# Fitting a nanobody to a DUF3310 domain-containing protein

How do you cover greasy side chains without stranding the polar groups between them? This site on a DUF3310 domain-containing protein mixes phenylalanines and leucines with charged residues, across helices and an adjoining loop. Every structure and outcome here is computed, and none comes from an assay.

Target: MSVDLVNNPPHYSAFGFESLELLEKVFNLMPEKNMIFYIGNALKYSIRSKFKGNEIQDLKKIEFYIKRCSKLISEDFKIFESKEIMCYLTKISEKDFKLFLLINDIIHFALNPSQRNYNAVENHIKKYIRERI

Starting nanobody: QVQLVESGGGLVQPRGSLRLSCAASGFTSSIYGMSWYRQAPGKEREMVSTIFLESGSTNYSDSVKGRFTISRDNAKNTVYLHMNSLKPEDTAVYYCNAWSLSFRPWGQGTQVTVSS

Numbering is sequential along each chain, not by antibody convention. Each candidate modifies the template, the best design so far. Replacements are always in the nanobody, and the residues they touch are the target's.

## Serine 30 to glycine, serine 102 to arginine

Ser30 grazes Glu81 and Met86, while Ser102 hydrogen-bonds to the backbone of Lys78 and Phe80. Can both serines go?

Predicted affinity is lower, and no reliable pose emerges. Arginine may crowd the target's loop, though glycine could also contribute.

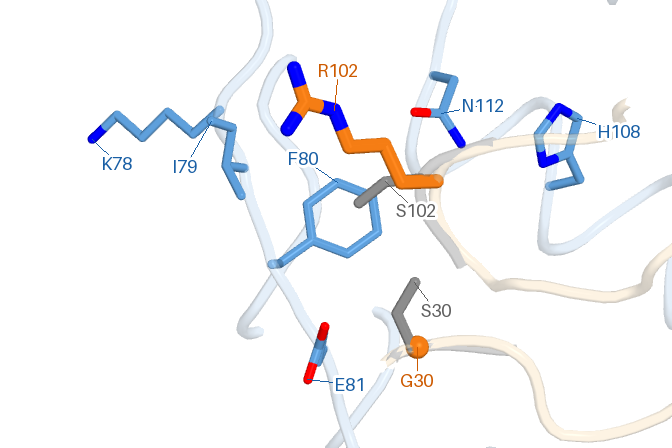
Arg102 and Gly30 near target Lys78, Phe80 and Glu81, with old side chains gray, new ones orange and target residues blue. Dashes in these pictures mark polar contacts in a single prediction; a bond that most other predictions lack is treated as absent in the text.

## Serine 100 to threonine

Ser100, in the CDR3 loop, only brushes His108. Does one methyl group matter?

The modelled interaction gets much stronger, and this becomes the template. Thr100 still hardly meets the target, but nanobody Ser102 now packs against Phe77. The branched side chain may steady CDR3.

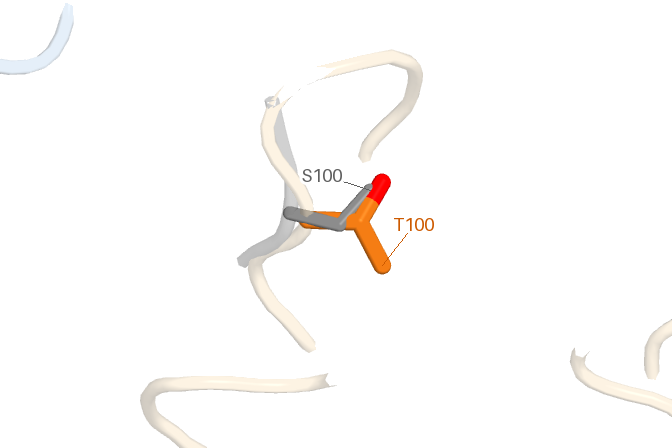
Serine 100 to threonine, with no target residue close enough to draw.

## Serine 30 to glutamate, arginine 104 to isoleucine

Ser30 now hydrogen-bonds to Glu81. Arg104 bonds to target Asn104, forms a salt bridge with Asp105 and lies against His108. What follows from replacing both?

A large predicted loss, with no dependable pose. Glutamate may repel Glu81, and isoleucine cannot make arginine's polar contacts.

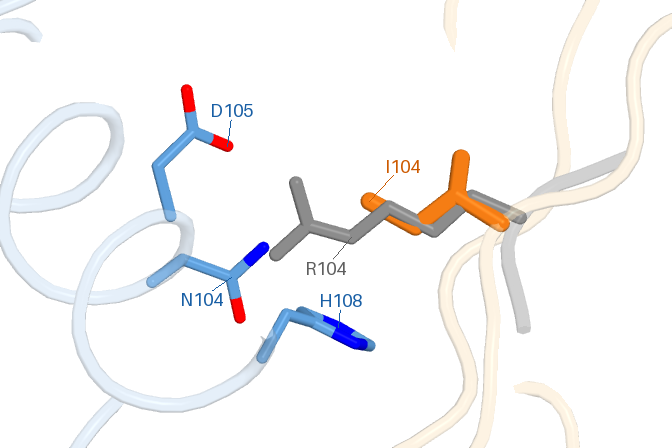
Arginine 104 to isoleucine beside target Asn104, Asp105 and His108.

## Tryptophan 99 to histidine, threonine 100 to serine, serine 102 to alanine, arginine 104 to lysine

Trp99 covers target Phe100 and Leu101, Thr100 skims His108, Ser102 bonds to loop backbone, and Arg104 engages Asn104 and Asp105. Will smaller residues serve?

The modelled interface deteriorates sharply. Lys104 keeps the salt bridge, but His99 misses target Leu101 and Ala102 has no hydroxyl for the backbone. Several losses probably add up.

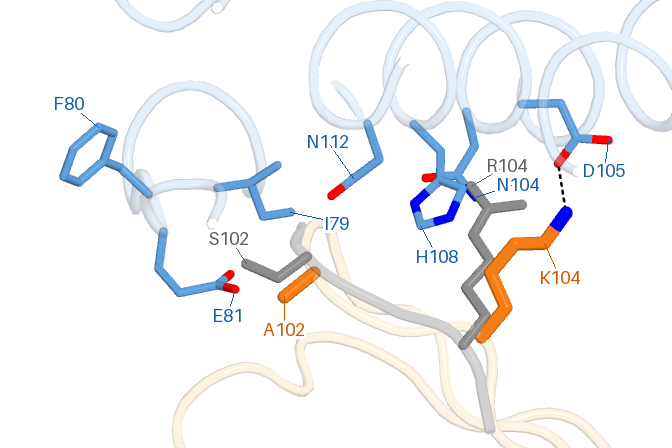
Ala102 and Lys104 with target Ile79, Phe80, Asp105 and His108.

## Tyrosine 32 to phenylalanine

Tyr32, in CDR1, rests on Met86 and Leu89 and hydrogen-bonds to target Asn104. Is its hydroxyl dispensable?

Predicted affinity drops. Phe32 keeps both hydrophobic partners and adds Phe100, but the missing hydrogen bond plausibly costs more in this template.

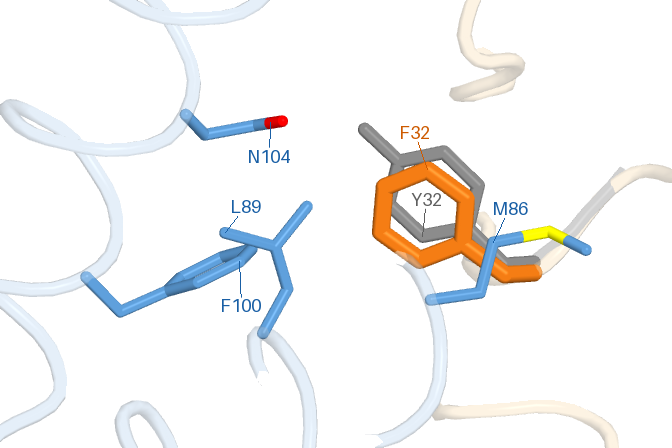
Tyrosine 32 to phenylalanine among target Met86, Leu89, Phe100 and Asn104.

## Phenylalanine 52 to tyrosine

Phe52, in CDR2, packs against Thr90, Ser93 and Phe100. What does adding a hydroxyl do?

Binding becomes far less likely, by the model. Tyr52 retains those neighbors and adds Phe97, so its contacts leave the loss unexplained. Burying an unpaired hydroxyl is one possible cause.

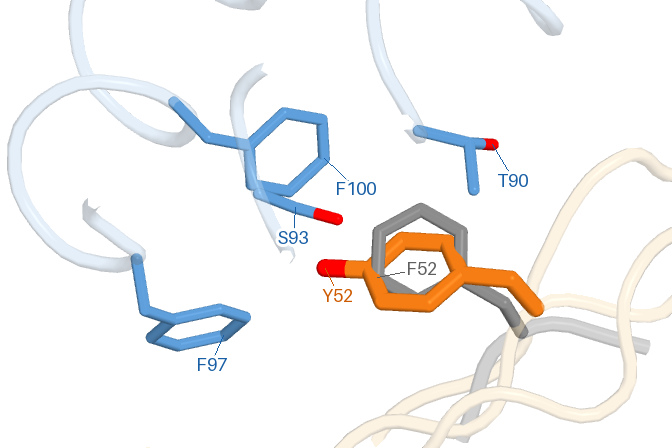
Phenylalanine 52 to tyrosine among target Thr90, Ser93, Phe97 and Phe100.

## Serine 57 to histidine

Ser57 hydrogen-bonds to Glu94. Can a ring stand in?

Predicted affinity is essentially unchanged, and the template stays. His57 leans on Glu94, apparently an even trade for the bond.

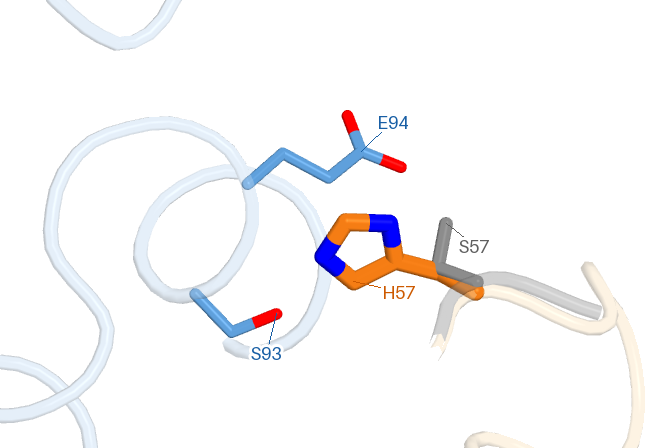
Serine 57 to histidine beside target Ser93 and Glu94.

## Serine 30 to isoleucine, tyrosine 32 to arginine, asparagine 59 to aspartate, arginine 104 to phenylalanine

Ser30 bonds to Glu81, Tyr32 covers Met86 and Leu89, Asn59 meets Phe97, and Arg104 pairs with Asp105. How does swapping their chemistry play out?

The predicted loss is large, and the pose is uncertain. Putting charges beside hydrophobic residues while removing polar partners may be responsible.

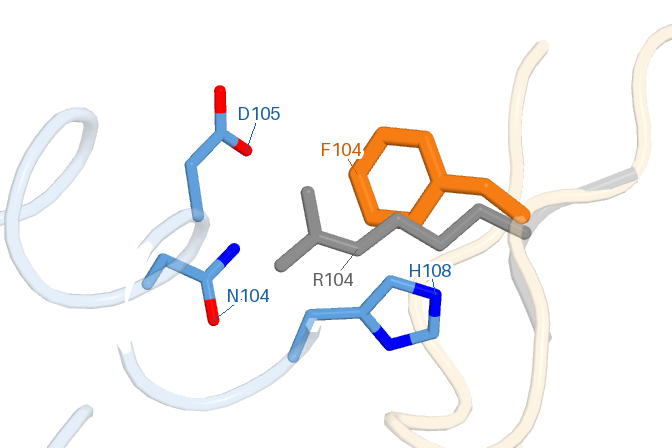
Arginine 104 to phenylalanine, laid onto the template's pose near target Asn104, Asp105 and His108.

## Serine 29 to alanine

Ser29 lightly touches Ile79, Phe80 and Glu81. Does its hydroxyl count?

The modelled interaction holds about level, so Ser29 stays. Alanine also sits at the fringe, suggesting the hydroxyl does little.

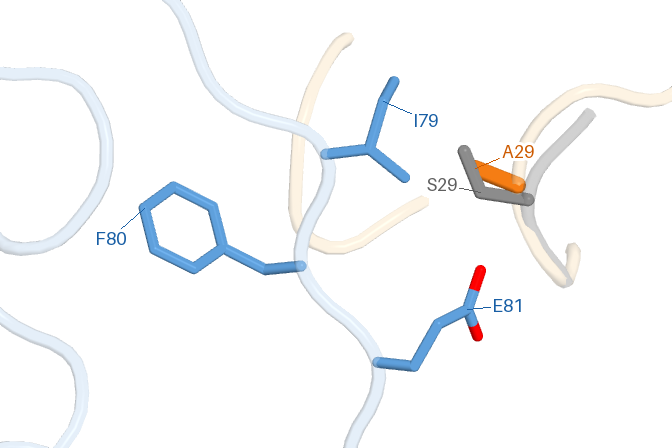
Serine 29 to alanine near target Ile79, Phe80 and Glu81.

## Serine 29 to glutamate

What if that same serine, skirting Ile79 and Glu81, becomes longer and charged?

The modelled interaction gets weaker. Glu29 packs against Ile79 but brings its negative charge near Glu81, and repulsion probably outweighs the packing.

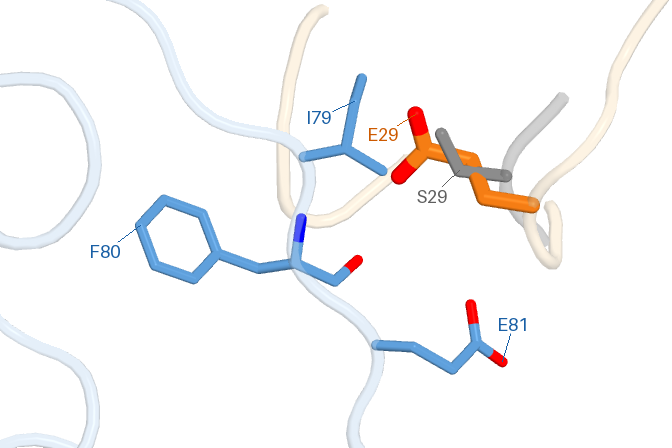
Serine 29 to glutamate near target Ile79, Phe80 and Glu81.

## Threonine 50 to isoleucine, serine 55 to alanine

Thr50 lies against Phe97, and Ser55 grazes Thr90 and Glu94. Are nonpolar residues preferable?

Predicted affinity is lower. Both keep the same neighbors, offering no clear explanation, although nanobody Leu101 loses its contacts with Phe80 and Asn112.

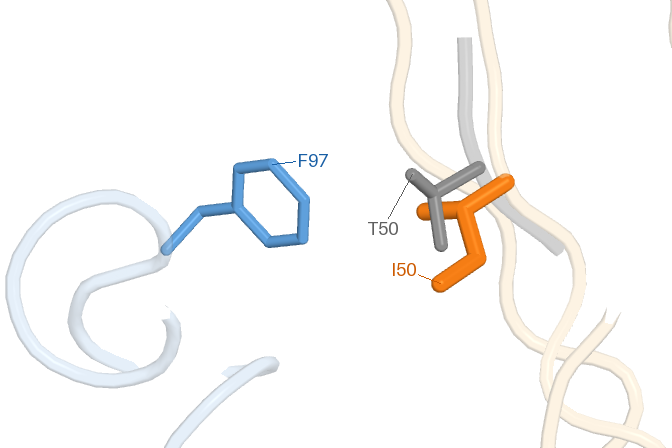
Threonine 50 to isoleucine against target Phe97.

## Tryptophan 99 to tyrosine, phenylalanine 103 to tyrosine

Trp99 covers target Phe100 and Leu101, and Phe103 meets Phe77. How do two tyrosines fare?

The modelled interface improves, and both enter the template. Tyr99 additionally reaches Phe97, while Tyr103 adds Ile79 and a backbone hydrogen bond to His108. Broader coverage of the hydrophobic surface may explain the gain, though neither replacement is tested alone.

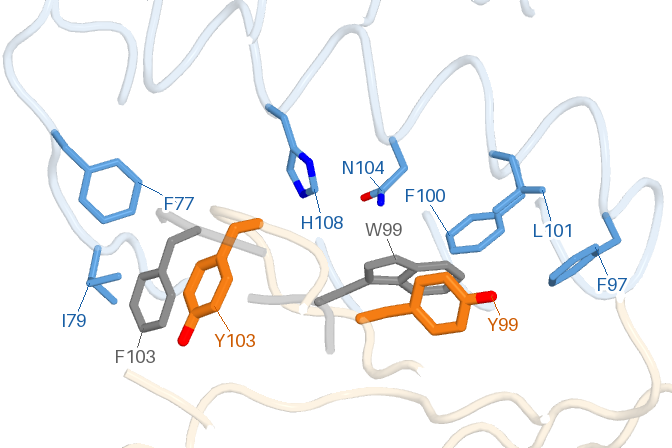
Tyr99 and Tyr103 with target Phe77, Ile79, Phe97, Phe100, Leu101 and His108.

## Asparagine 59 to threonine, threonine 100 to serine

Asn59 skims Ser93 and Phe97, and Thr100's backbone now bonds to His108. What happens when both change?

Predicted affinity falls steeply. Thr59 remains peripheral, while nanobody positions 100 and 103 both lose their bonds to His108. That fits a shaping role for Thr100, although Thr59 may share the cost.

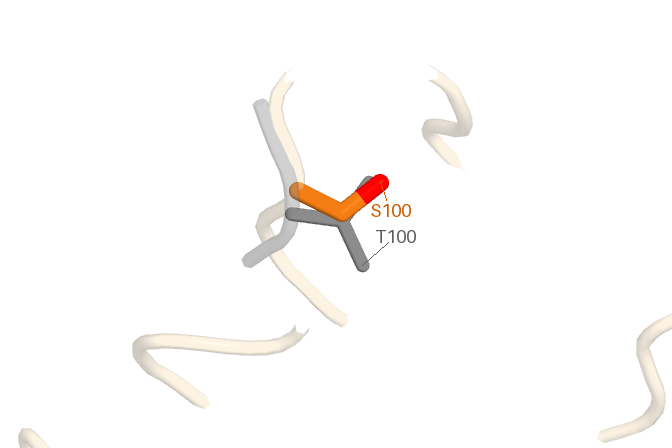
Threonine 100 to serine, with no target residue near enough to show.

## Tyrosine 32 to phenylalanine, phenylalanine 52 to alanine, serine 55 to threonine, arginine 104 to proline

Tyr32 and Phe52 both touch Phe100, Ser55 brushes Thr90 and Glu94, and Arg104 rests on His108. Can the interface absorb these replacements?

By the model, binding is much less likely, and no convincing pose appears. Alanine may leave a cavity, and proline may distort CDR3.

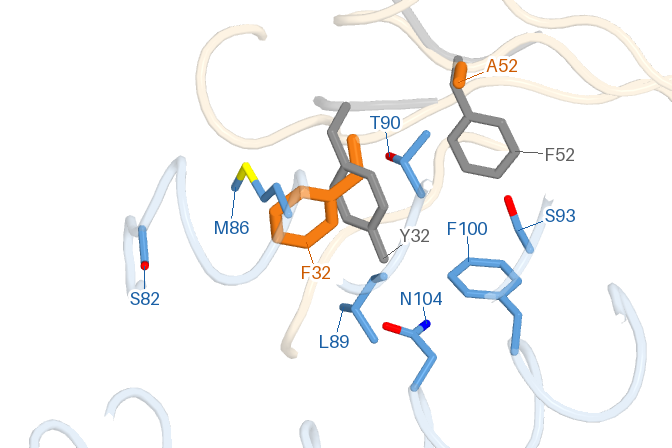
Phe32 and Ala52, laid onto the template's pose near target Met86, Leu89, Thr90 and Phe100.

## Serine 29 to arginine, phenylalanine 52 to leucine, tyrosine 99 to tryptophan, serine 102 to threonine

Ser29 grazes Glu81, Phe52 spans Thr90, Ser93 and Phe100, Tyr99 reaches Phe97, and Ser102 bonds to Lys78 and Phe80. Does this combination fit?

The modelled interaction gets much weaker. Arg29 stays marginal, Leu52 keeps only Phe100, Trp99 misses Phe97, and Thr102 drops the Phe80 bond. Poorer fit at several positions is the likely cause.

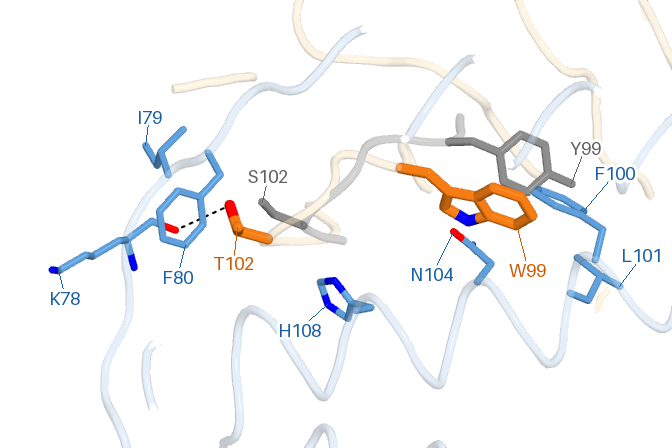
Thr102 and Trp99 with target Lys78, Phe80, Phe100 and Leu101.

## Tyrosine 32 to serine

Tyr32 packs against Met86, Leu89 and Phe100 and bonds to target Asn104. Is a hydroxyl without the ring enough?

The result is a large predicted loss. Ser32 touches only Met86, and seems too short for either the helical patch or the hydrogen bond.

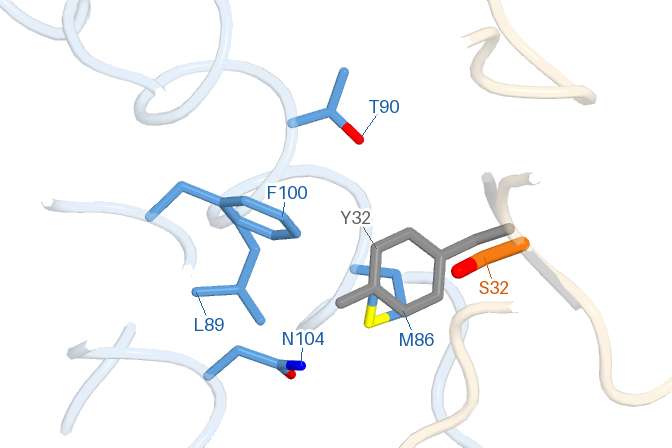
Tyrosine 32 to serine near target Met86, Leu89, Phe100 and Asn104.

## Serine 29 to alanine, tyrosine 32 to phenylalanine, glutamate 54 to leucine, arginine 104 to serine

Ser29 skims Glu81, Tyr32 covers the helical patch and bonds to Asn104, Glu54 has no lasting partner, and Arg104 rests on His108. What is the net effect?

Predicted affinity is higher, and all four join the template. Ala29 packs against Ile79, Phe32 keeps the ring's packing without the bond, and Ser104 makes little contact. Leu54 reaches Lys83 and Met86, an appealing but unisolated explanation.

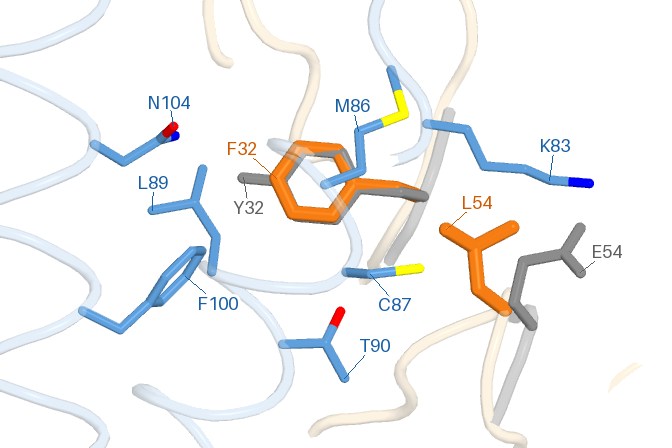
Phe32 and Leu54 with target Lys83, Met86, Leu89 and Phe100.

## Serine 55 to glycine, serine 104 to tyrosine

Ser55 brushes Thr90 and Glu94, while Ser104 skirts target Asn104 and His108. Is shrinking one and enlarging the other worthwhile?

The modelled interface deteriorates. Tyr104 bonds to Asn104 and Asp105, but Gly55 loses touch, and nanobody Ala29 and Ser30 release Ile79 and Glu81. The new bonds may come at CDR1's expense.

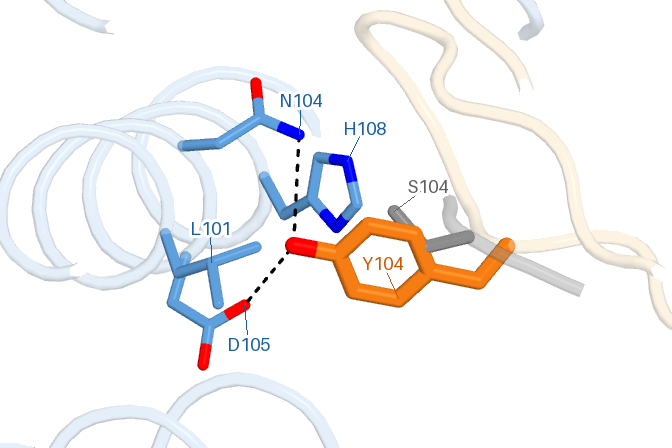
Serine 104 to tyrosine beside target Leu101, Asn104, Asp105 and His108.

## What this target wants

The best design carries Ala29, Phe32, Leu54, Tyr99, Thr100, Tyr103 and Ser104. Its predicted affinity is far above the starting nanobody's, and its modelled interface is confident.

Final nanobody: QVQLVESGGGLVQPRGSLRLSCAASGFTASIFGMSWYRQAPGKEREMVSTIFLLSGSTNYSDSVKGRFTISRDNAKNTVYLHMNSLKPEDTAVYYCNAYTLSYSPWGQGTQVTVSS

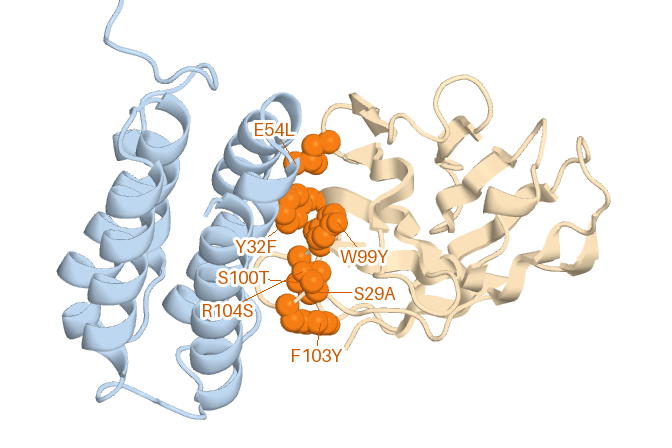
The final complex, with target pale blue, nanobody pale orange and changed side chains as orange spheres.

The predictions favor aromatic cover for the target's helices: nanobody Phe52 against Thr90, Ser93 and Phe100, a ring at 32 against Met86 and Leu89, and Tyr99 against Phe97, Phe100 and Leu101. Leu54 extends that cover to Lys83 and Met86.

In CDR3, they favor threonine at 100, the clearest single gain. Nanobody Leu101 packs against Ile85 and Met86, small Ser102 bonds to the target's loop backbone, and Tyr103 covers Phe77 and Ile79. A salt bridge from position 104 appears optional.

They disfavor a negative charge facing Glu81, a hydroxyl on the ring at 52, and serine at 32 or 100. Extra contacts alone do not ensure a predicted gain, so judge each replacement by what the whole interface keeps.